The target is a phosphoesterase from Erysipelotrichales.

Target sequence: MKYLIVSDPHMENTILQNIISHEQDHVDTMFCLGDTSLKASDPLLAPFRLVVRGNHDYDDHFPYTITYNQILLAHGHTYKVYYGYDMLLKAAKENHCQIVLHGHTHVPTHQIIEGIHFINPGSVMINRGSYGFGTYAILETNPFAIHFYHHTTFEEVKPEILEEGLQTLEEFKKLTSAFEAHKLTR

Starting minibinder sequence: MTEKELDEFLSKLTDKQAVQLLQYSVDEMEPSKKENKEEIKLYWEVLKSGNIALIRKYLKKILKEYMKQ

Predicted structure:
Amino acid sequence: MKYLIVSDPHMENTILQNIISHEQDHVDTMFCLGDTSLKASDPLLAPFRLVVRGNHDYDDHFPYTITYNQILLAHGHTYKVYYGYDMLLKAAKENHCQIVLHGHTHVPTHQIIEGIHFINPGSVMINRGSYGFGTYAILETNPFAIHFYHHTTFEEVKPEILEEGLQTLEEFKKLTSAFEAHKLTR
Amino acid sequence: MTEKELDEFLSKLTDKQAVQLLQYSVDEMEPSKKENKEEIKLYWEVLKSGNIALIRKYLKKILKEYMKQ
């Protein structure tokens, strides 16, 4: 199975449409991990088999969490993904999932924890820490493969973006902890 | 947090940190209000511009709004 995975388009509807048009004849299924800010009835979302609800979505028709073929789909905001994977890992184990797809952080990542793959495709709009571009991903199962692509050129991005993503998240956690600690010391 | 304390905090941020904090702050905005949707769009355009002075201006603006809550 070959899956197109997009997340966090944040009303970049032309970019999202161009990704769909470029990839839809080359994949078996398409997932959107939320923060579209669109109604579930919007025709732009029709090609997606599954769309989860992000923190910038207001349509109650989008579920927060979906399981599909041992894949857990969640935007991640309800699982505190900025601070680690403890909650998503628990949910994946409880649902017998081997793959977790999430968004929210706008950082393309791939990590393996207890044999479970955690994948964020990045943001269709713009990635944190990469300044000036976004990404999407294509997941293959059996055998497992994950590839990341530039949101407007459709060229595969180099694996170094994943290392930059992990560092960006670590710096971000330190920054937000310092801001919250400074606020609380008053 | 006072505005003086906010200014001191912001003055210690690197440009990269200021960008990251603005992105975080925009992502935490409540989208259910109509006026927030347009404001969120503005903040994303500011981030996409790469203009650090503008990013720092809007970062201060959004954090001041959080301090009023």

All structures and binding effects described here are model predictions, and experiments might show something different.

The first variant changes the binder's methionine 1 to proline, glutamine 23 to alanine and glutamate 45 to tyrosine. It is predicted to bind worse than its parent, the best design so far. In the parent, N-terminal Met1 rests on the target's Phe179 and His182, Gln23 in helix 2 lies against target Arg128, and Glu45 in helix 3 has no steady partner. The variant has no reliable placement, so its new contacts are unknown.

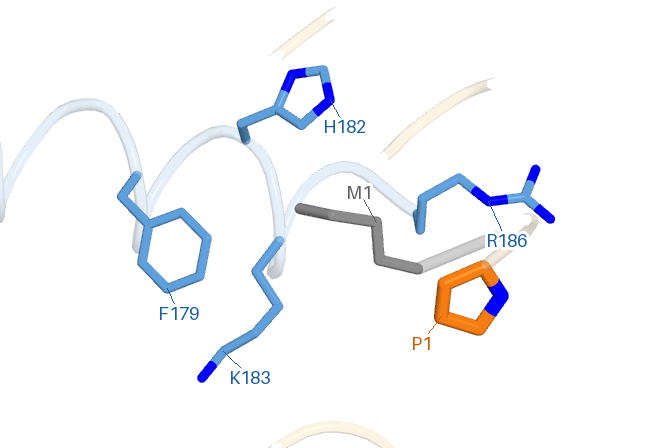
Methionine 1 to proline, overlaid on the parent's pose near Phe179 and His182, with the old side chain gray, the new one orange and target residues blue. Each close-up shows one of several predicted models, with close polar atoms joined by dashes; some don't hold up in repeat predictions, and the text doesn't count them.

Phenylalanine 9 to tyrosine, glutamine 20 to glutamate, tyrosine 24 to valine and aspartate 27 to leucine are together predicted to be harmful. In the parent, Phe9 in helix 1 meets the target's Phe179 and His182, while helix 2 sets Gln20 against Arg128 and Tyr24 against Tyr82, Phe172 and Thr176. Asp27 hydrogen-bonds to target Asn55, His56, Tyr82 and His104. Leucine's side chain cannot make such bonds, a possible cost, though no dependable pose emerges.

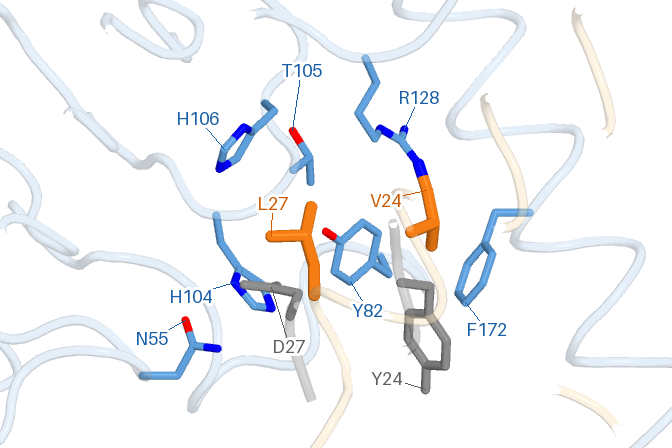
Aspartate 27 to leucine and tyrosine 24 to valine, with target Asn55, Tyr82, His104 and Phe172.

With glutamine 17 to asparagine, glutamine 23 to lysine, valine 26 to alanine and lysine 37 to tyrosine, binding is predicted to worsen. The original residues touch the target's Leu175, Arg128, His56 and Tyr58, respectively. Lys23 would bring a positive charge near Arg128, but the pose is too uncertain to confirm repulsion.

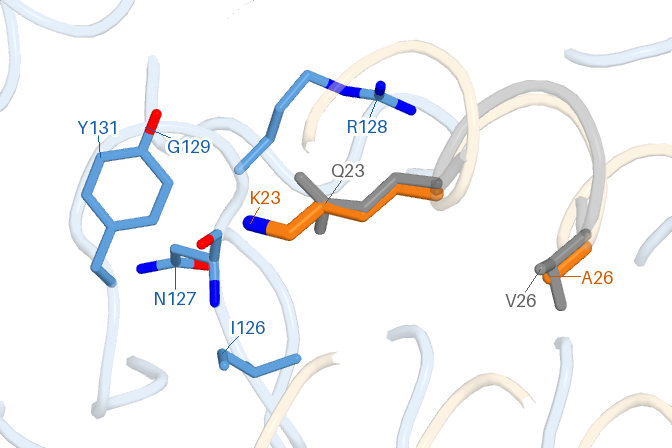
Glutamine 23 to lysine and valine 26 to alanine, overlaid on the parent's pose near target Ile126, Arg128 and Gly129.

The next variant combines glutamine 23 to asparagine, glutamate 28 to isoleucine and lysine 48 to tyrosine, and is predicted to bind worse. Glu28 only grazes the target, whereas Lys48 in helix 3 forms a salt bridge with target Glu12 and lies along Met125. Losing that charge pair may matter, although the variant's position is unresolved.

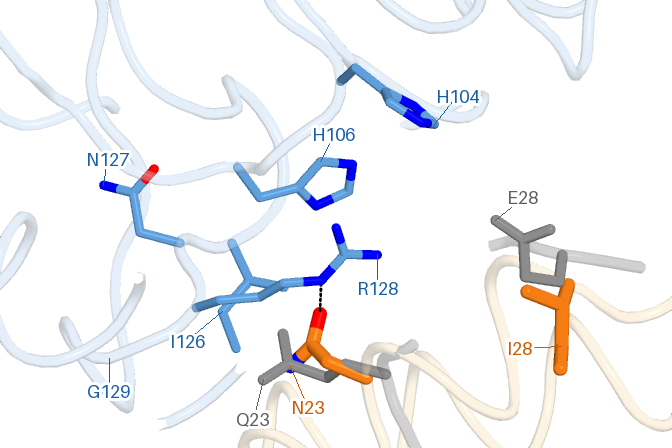
Glutamine 23 to asparagine and glutamate 28 to isoleucine, with target His104, His106 and Arg128.

Changing phenylalanine 9 to tyrosine, glutamine 23 to tyrosine, tryptophan 44 to leucine and lysine 48 to methionine is predicted to be harmful. Trp44 in helix 3 covers the target's His10, His106 and Met125, a surface leucine is probably too small to span, and Met48 cannot form the salt bridge. Without a trustworthy pose, both explanations are tentative.

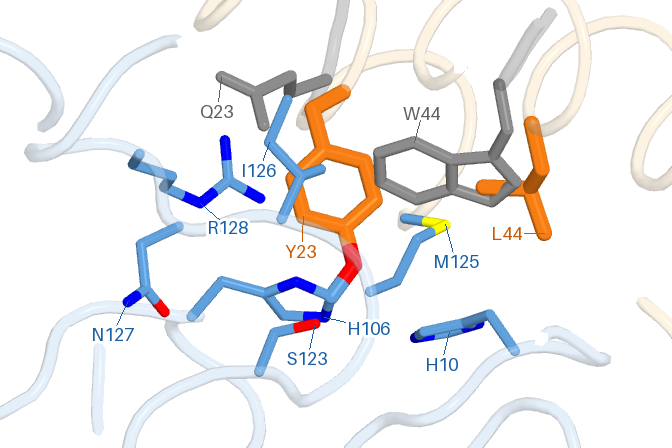
Glutamine 23 to tyrosine and tryptophan 44 to leucine, with target His10, His106, Met125 and Arg128.

Glutamate 5 to alanine, tyrosine 24 to threonine and methionine 29 to threonine are jointly predicted to be harmless, with no clear gain. Ala5 in helix 1 adds a backbone hydrogen bond to target His182, and loop residue 29 remains peripheral. Thr24 leaves the target's Tyr82 and Thr176 but keeps Phe172 and hydrogen-bonds to Arg128, while binder Lys16 loses its salt bridge to Glu171. Gains and losses may cancel, and the parent is retained.

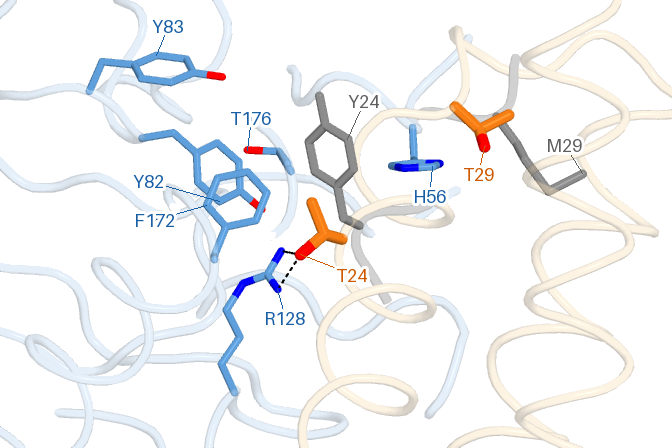
Tyrosine 24 to threonine and methionine 29 to threonine, with target His56, Tyr82, Arg128 and Phe172.

Glutamine 23 to serine, alone, leaves predicted binding about the same. Where glutamine simply leans on target Arg128, serine adds backbone and side-chain hydrogen bonds. Binder Asp27 gains a salt bridge to that arginine, but Gln20 loses its bond to it. These changes bring no clear advantage, and the substitution is set aside.

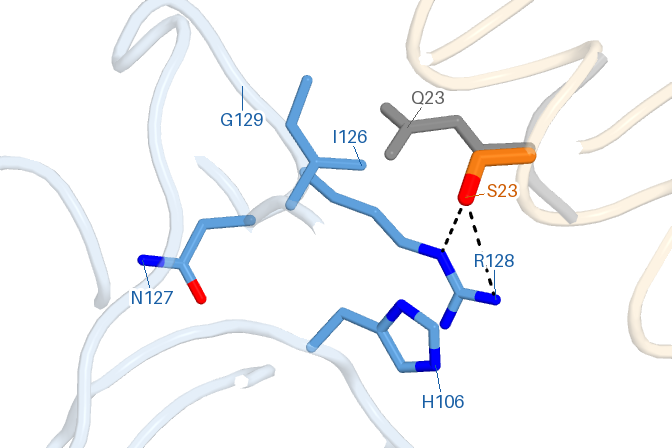
Glutamine 23 to serine, with target His106, Asn127 and Arg128.

A variant carrying glutamine 17 to arginine, leucine 21 to isoleucine, aspartate 27 to leucine and isoleucine 40 to valine is predicted to bind worse. In the parent, Gln17 and Leu21 in helix 2 contact target Leu175, and Ile40 in helix 3 contacts His56. No convincing pose is found, but a greasy Leu27 again seems ill suited to a polar site.

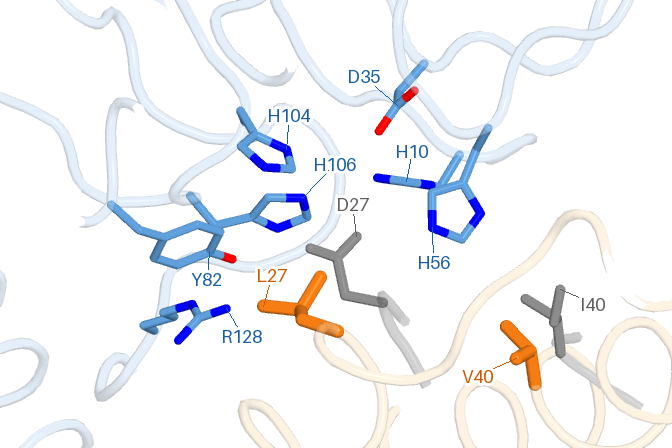
Aspartate 27 to leucine and isoleucine 40 to valine, with target Asp35, His56 and His104.

Lysine 37 to arginine is predicted to be helpful. Both residues reach from helix 3 to the target's Tyr58, and arginine's flat guanidinium group may suit the aromatic ring better. Binder Asp27 also no longer sits close to the like-charged target Asp8. This variant becomes the parent.

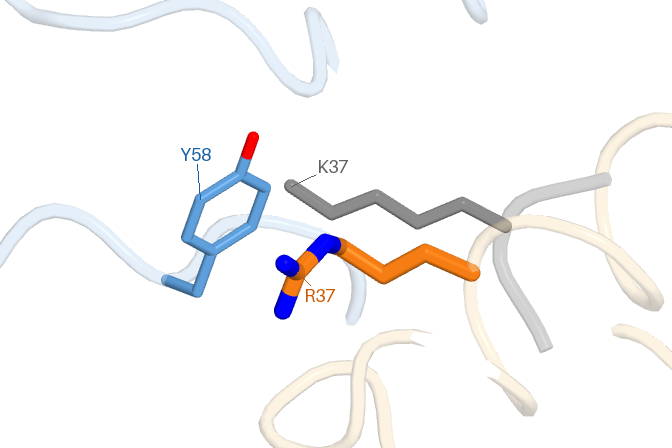
Lysine 37 to arginine, with target Tyr58.

Serine 25 to leucine makes little difference to predicted binding. This helix 2 position, previously without a steady partner, now touches target Phe179. Binder Tyr24 gains a hydrogen bond to Glu180 while Phe9 loses His182, perhaps an even trade, and the parent stands.

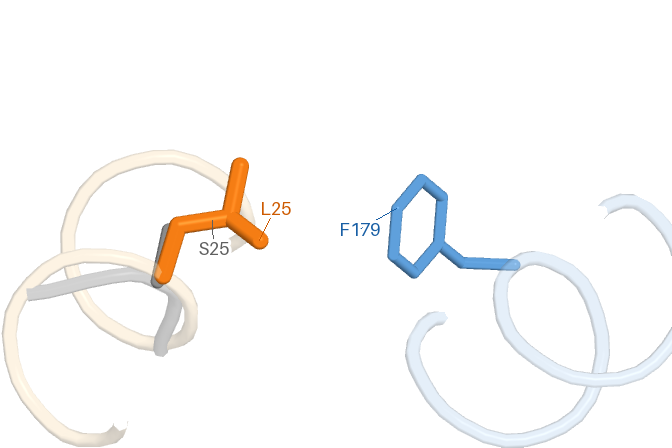
Serine 25 to leucine, with target Phe179.

Lysine 16 to valine, valine 26 to isoleucine and lysine 48 to arginine give a variant predicted to bind worse. Val16 exchanges the salt bridge to target Glu171 for contact with Tyr131. Arg48 hydrogen-bonds to the target's His10 backbone but no longer forms a salt bridge with Glu12. Backbone bonds from binder residues 26 and 27 to His56 and Asn55, respectively, also vanish, suggesting that helix 2 is less well seated.

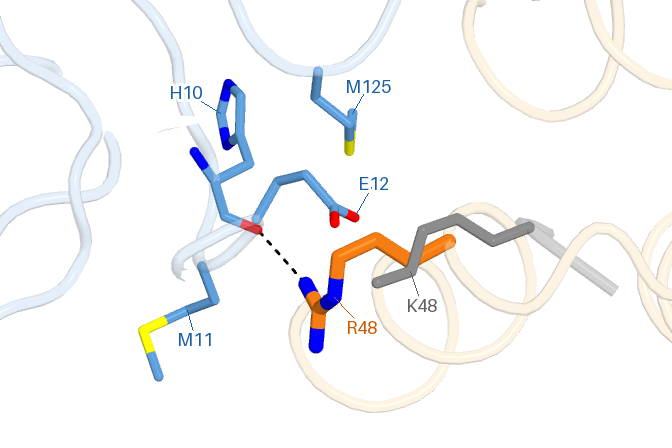
Lysine 48 to arginine, with target His10, Glu12 and Met125.

Lysine 16 to valine, glutamine 20 to aspartate, leucine 22 to phenylalanine and glutamine 23 to serine, all in helix 2, are predicted to bind far better as a set. Val16 now rests on target Gly129. Asp20 trades a backbone bond to Arg128 for one to the Gly129 backbone, and lies against Arg128 and Phe172. Ser23 again hydrogen-bonds to Arg128, while position 22 still has no steady contact. Shorter side chains may let the helix settle against this target loop, and binder Leu47 now reaches Ile126. Serine alone was neutral earlier, and no single substitution can be credited. All four are carried forward.

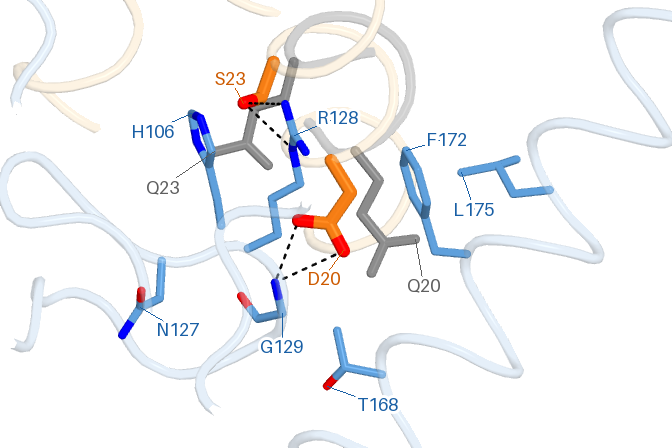
Glutamine 20 to aspartate and glutamine 23 to serine, with target Arg128, Gly129 and Phe172.

Valine 26 to tyrosine, aspartate 27 to tyrosine and tyrosine 66 to isoleucine are predicted to be very harmful in combination. Tyr66 in helix 4 only brushes target Lys183, but Val26 and Asp27 make backbone bonds to the loop bearing Asn55 and His56. Two large rings might crowd that site, though the variant cannot be placed with confidence.

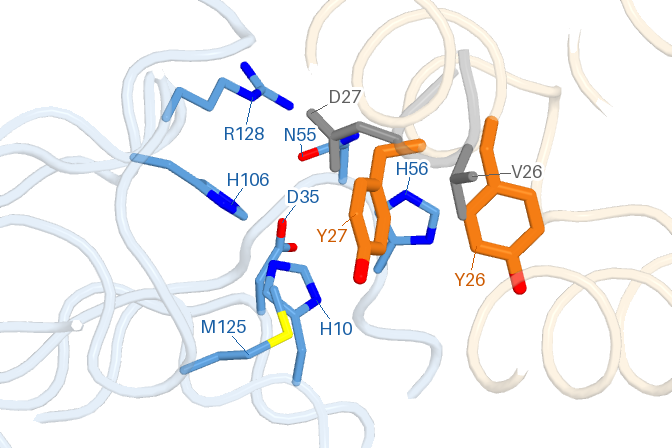
Aspartate 27 to tyrosine and valine 26 to tyrosine, with target Asp35, Asn55 and His56.

With arginine 37 to lysine, leucine 47 to phenylalanine, lysine 48 to leucine and tyrosine 66 to histidine, the binder is predicted to bind far worse. Lys37 still meets target Tyr58, Phe47 adds Met125 to its Ile126 contact, and His66 stays marginal. Leu48 keeps Met125 but loses Glu12. Forfeiting both the salt bridge and the previously helpful arginine plausibly outweighs the extra packing.

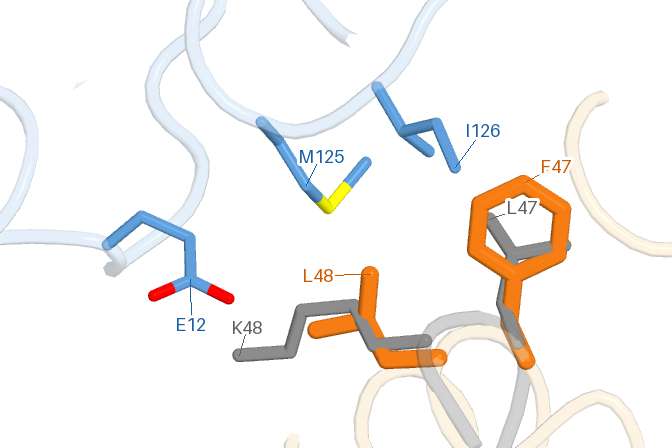
Lysine 48 to leucine and leucine 47 to phenylalanine, with target Glu12, Met125 and Ile126.

Serine 23 to threonine is predicted to be harmful. Serine's hydrogen bonds to target Arg128 disappear, and threonine only skims Arg128 and His106. The hydroxyl is still present, so the added methyl branch probably prevents the same close fit.

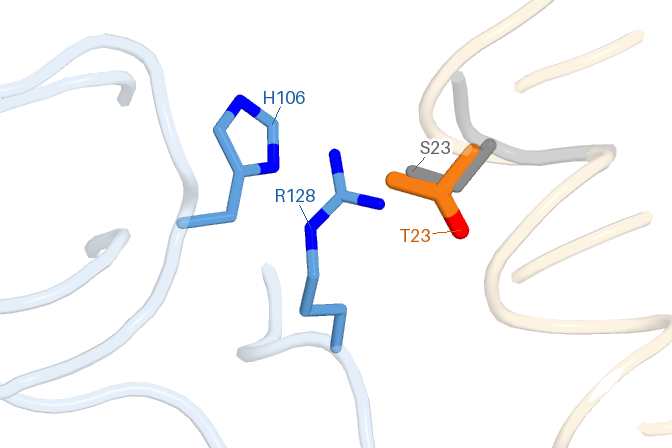
Serine 23 to threonine, with target His106 and Arg128.

Proline 31 to valine, lysine 33 to serine and isoleucine 62 to leucine yield a variant predicted to bind better. In the loop after helix 2, Val31 touches target His56 as proline did. Neither position 33 in that loop nor position 62 in helix 4 engages the target steadily, so the contacts do not explain the gain. This is the new parent.

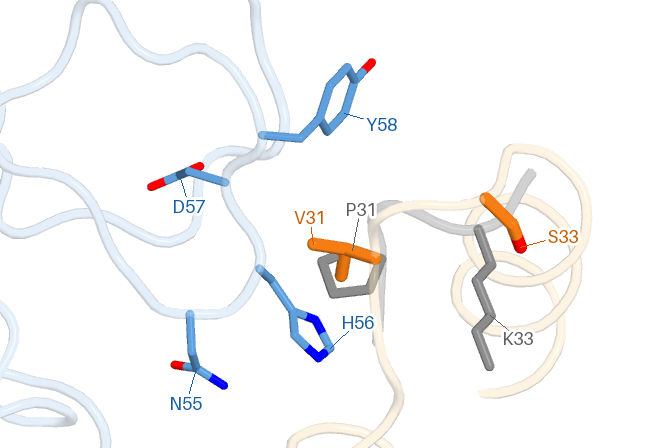
Proline 31 to valine and lysine 33 to serine, with target Asn55, His56 and Tyr58.

On this parent, serine 25 to leucine is predicted to be neutral. Leucine again reaches target Phe179, while binder Met67 joins it and Tyr66 hydrogen-bonds to Glu180. Extra contact with this target helix appears to add little, and serine is kept.

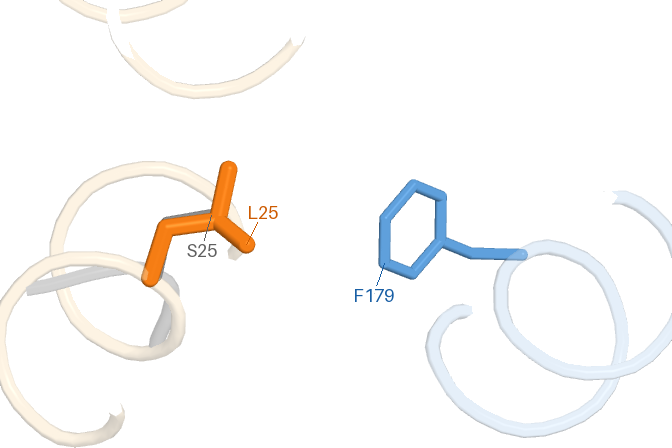
Serine 25 to leucine, with target Phe179.

Serine 23 to proline, tyrosine 24 to leucine, aspartate 27 to asparagine and isoleucine 40 to glutamate are predicted to make binding far worse. Pro23 lacks the hydroxyl that bonds to target Arg128 and may distort helix 2, and Leu24 keeps Tyr82 but loses Thr176. Asn27 preserves the backbone bonds but hydrogen-bonds to Tyr82 in place of the Asn55 and His104 side chains, while Glu40 gains a bond to His56. Binder Val16, Asp20 and Leu47 lose packing against Gly129, Arg128 and Ile126, suggesting a looser hold on that loop.

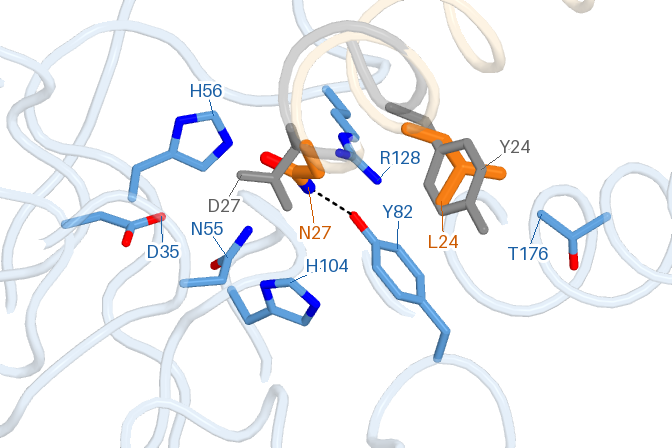
Aspartate 27 to asparagine and tyrosine 24 to leucine, with target Asn55, Tyr82, His104 and Thr176.

The best design overall carries Val16, Asp20, Phe22, Ser23, Val31, Ser33, Arg37 and Leu62. It has a confidently modelled interface and is predicted to bind far better than the starting design.

Final sequence: MTEKELDEFLSKLTDVQAVDLFSYSVDEMEVSSKENREEIKLYWEVLKSGNIALIRKYLKKLLKEYMKQ

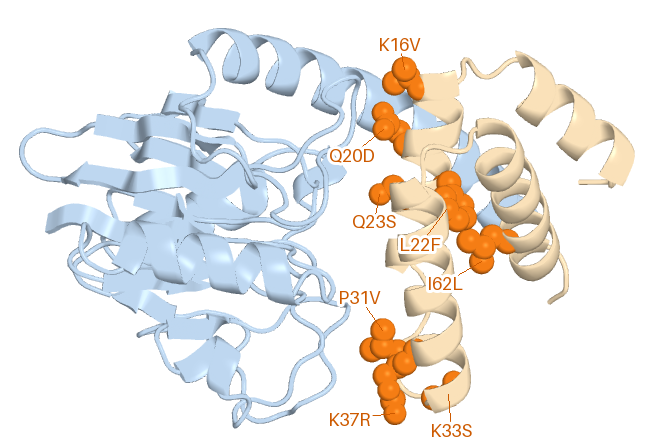
The final complex, with the target pale blue, the binder pale orange and side chains that differ from the start as orange spheres.

Against this target, the predictions favor compact residues on helix 2 facing Arg128 and Gly129: Val16, Asp20 and Ser23 as a group, avoiding threonine at 23. They favor keeping Val26 and Asp27 against the target's Asn55 and His56, even with Asp35 nearby. On helix 3, they favor arginine at 37 for target Tyr58, a broad aromatic at 44 for His10 and Met125, and lysine at 48 for Glu12. Every variant replacing binder residue 26, 27, 44 or 48 is predicted to bind worse, though always alongside other substitutions, so these preferences are less certain than those for Arg37 and for serine over threonine. Binder Phe9 and Leu63 supply hydrophobic contact with the target helix bearing Phe179 and His182, but adding more through position 25 brings no predicted benefit.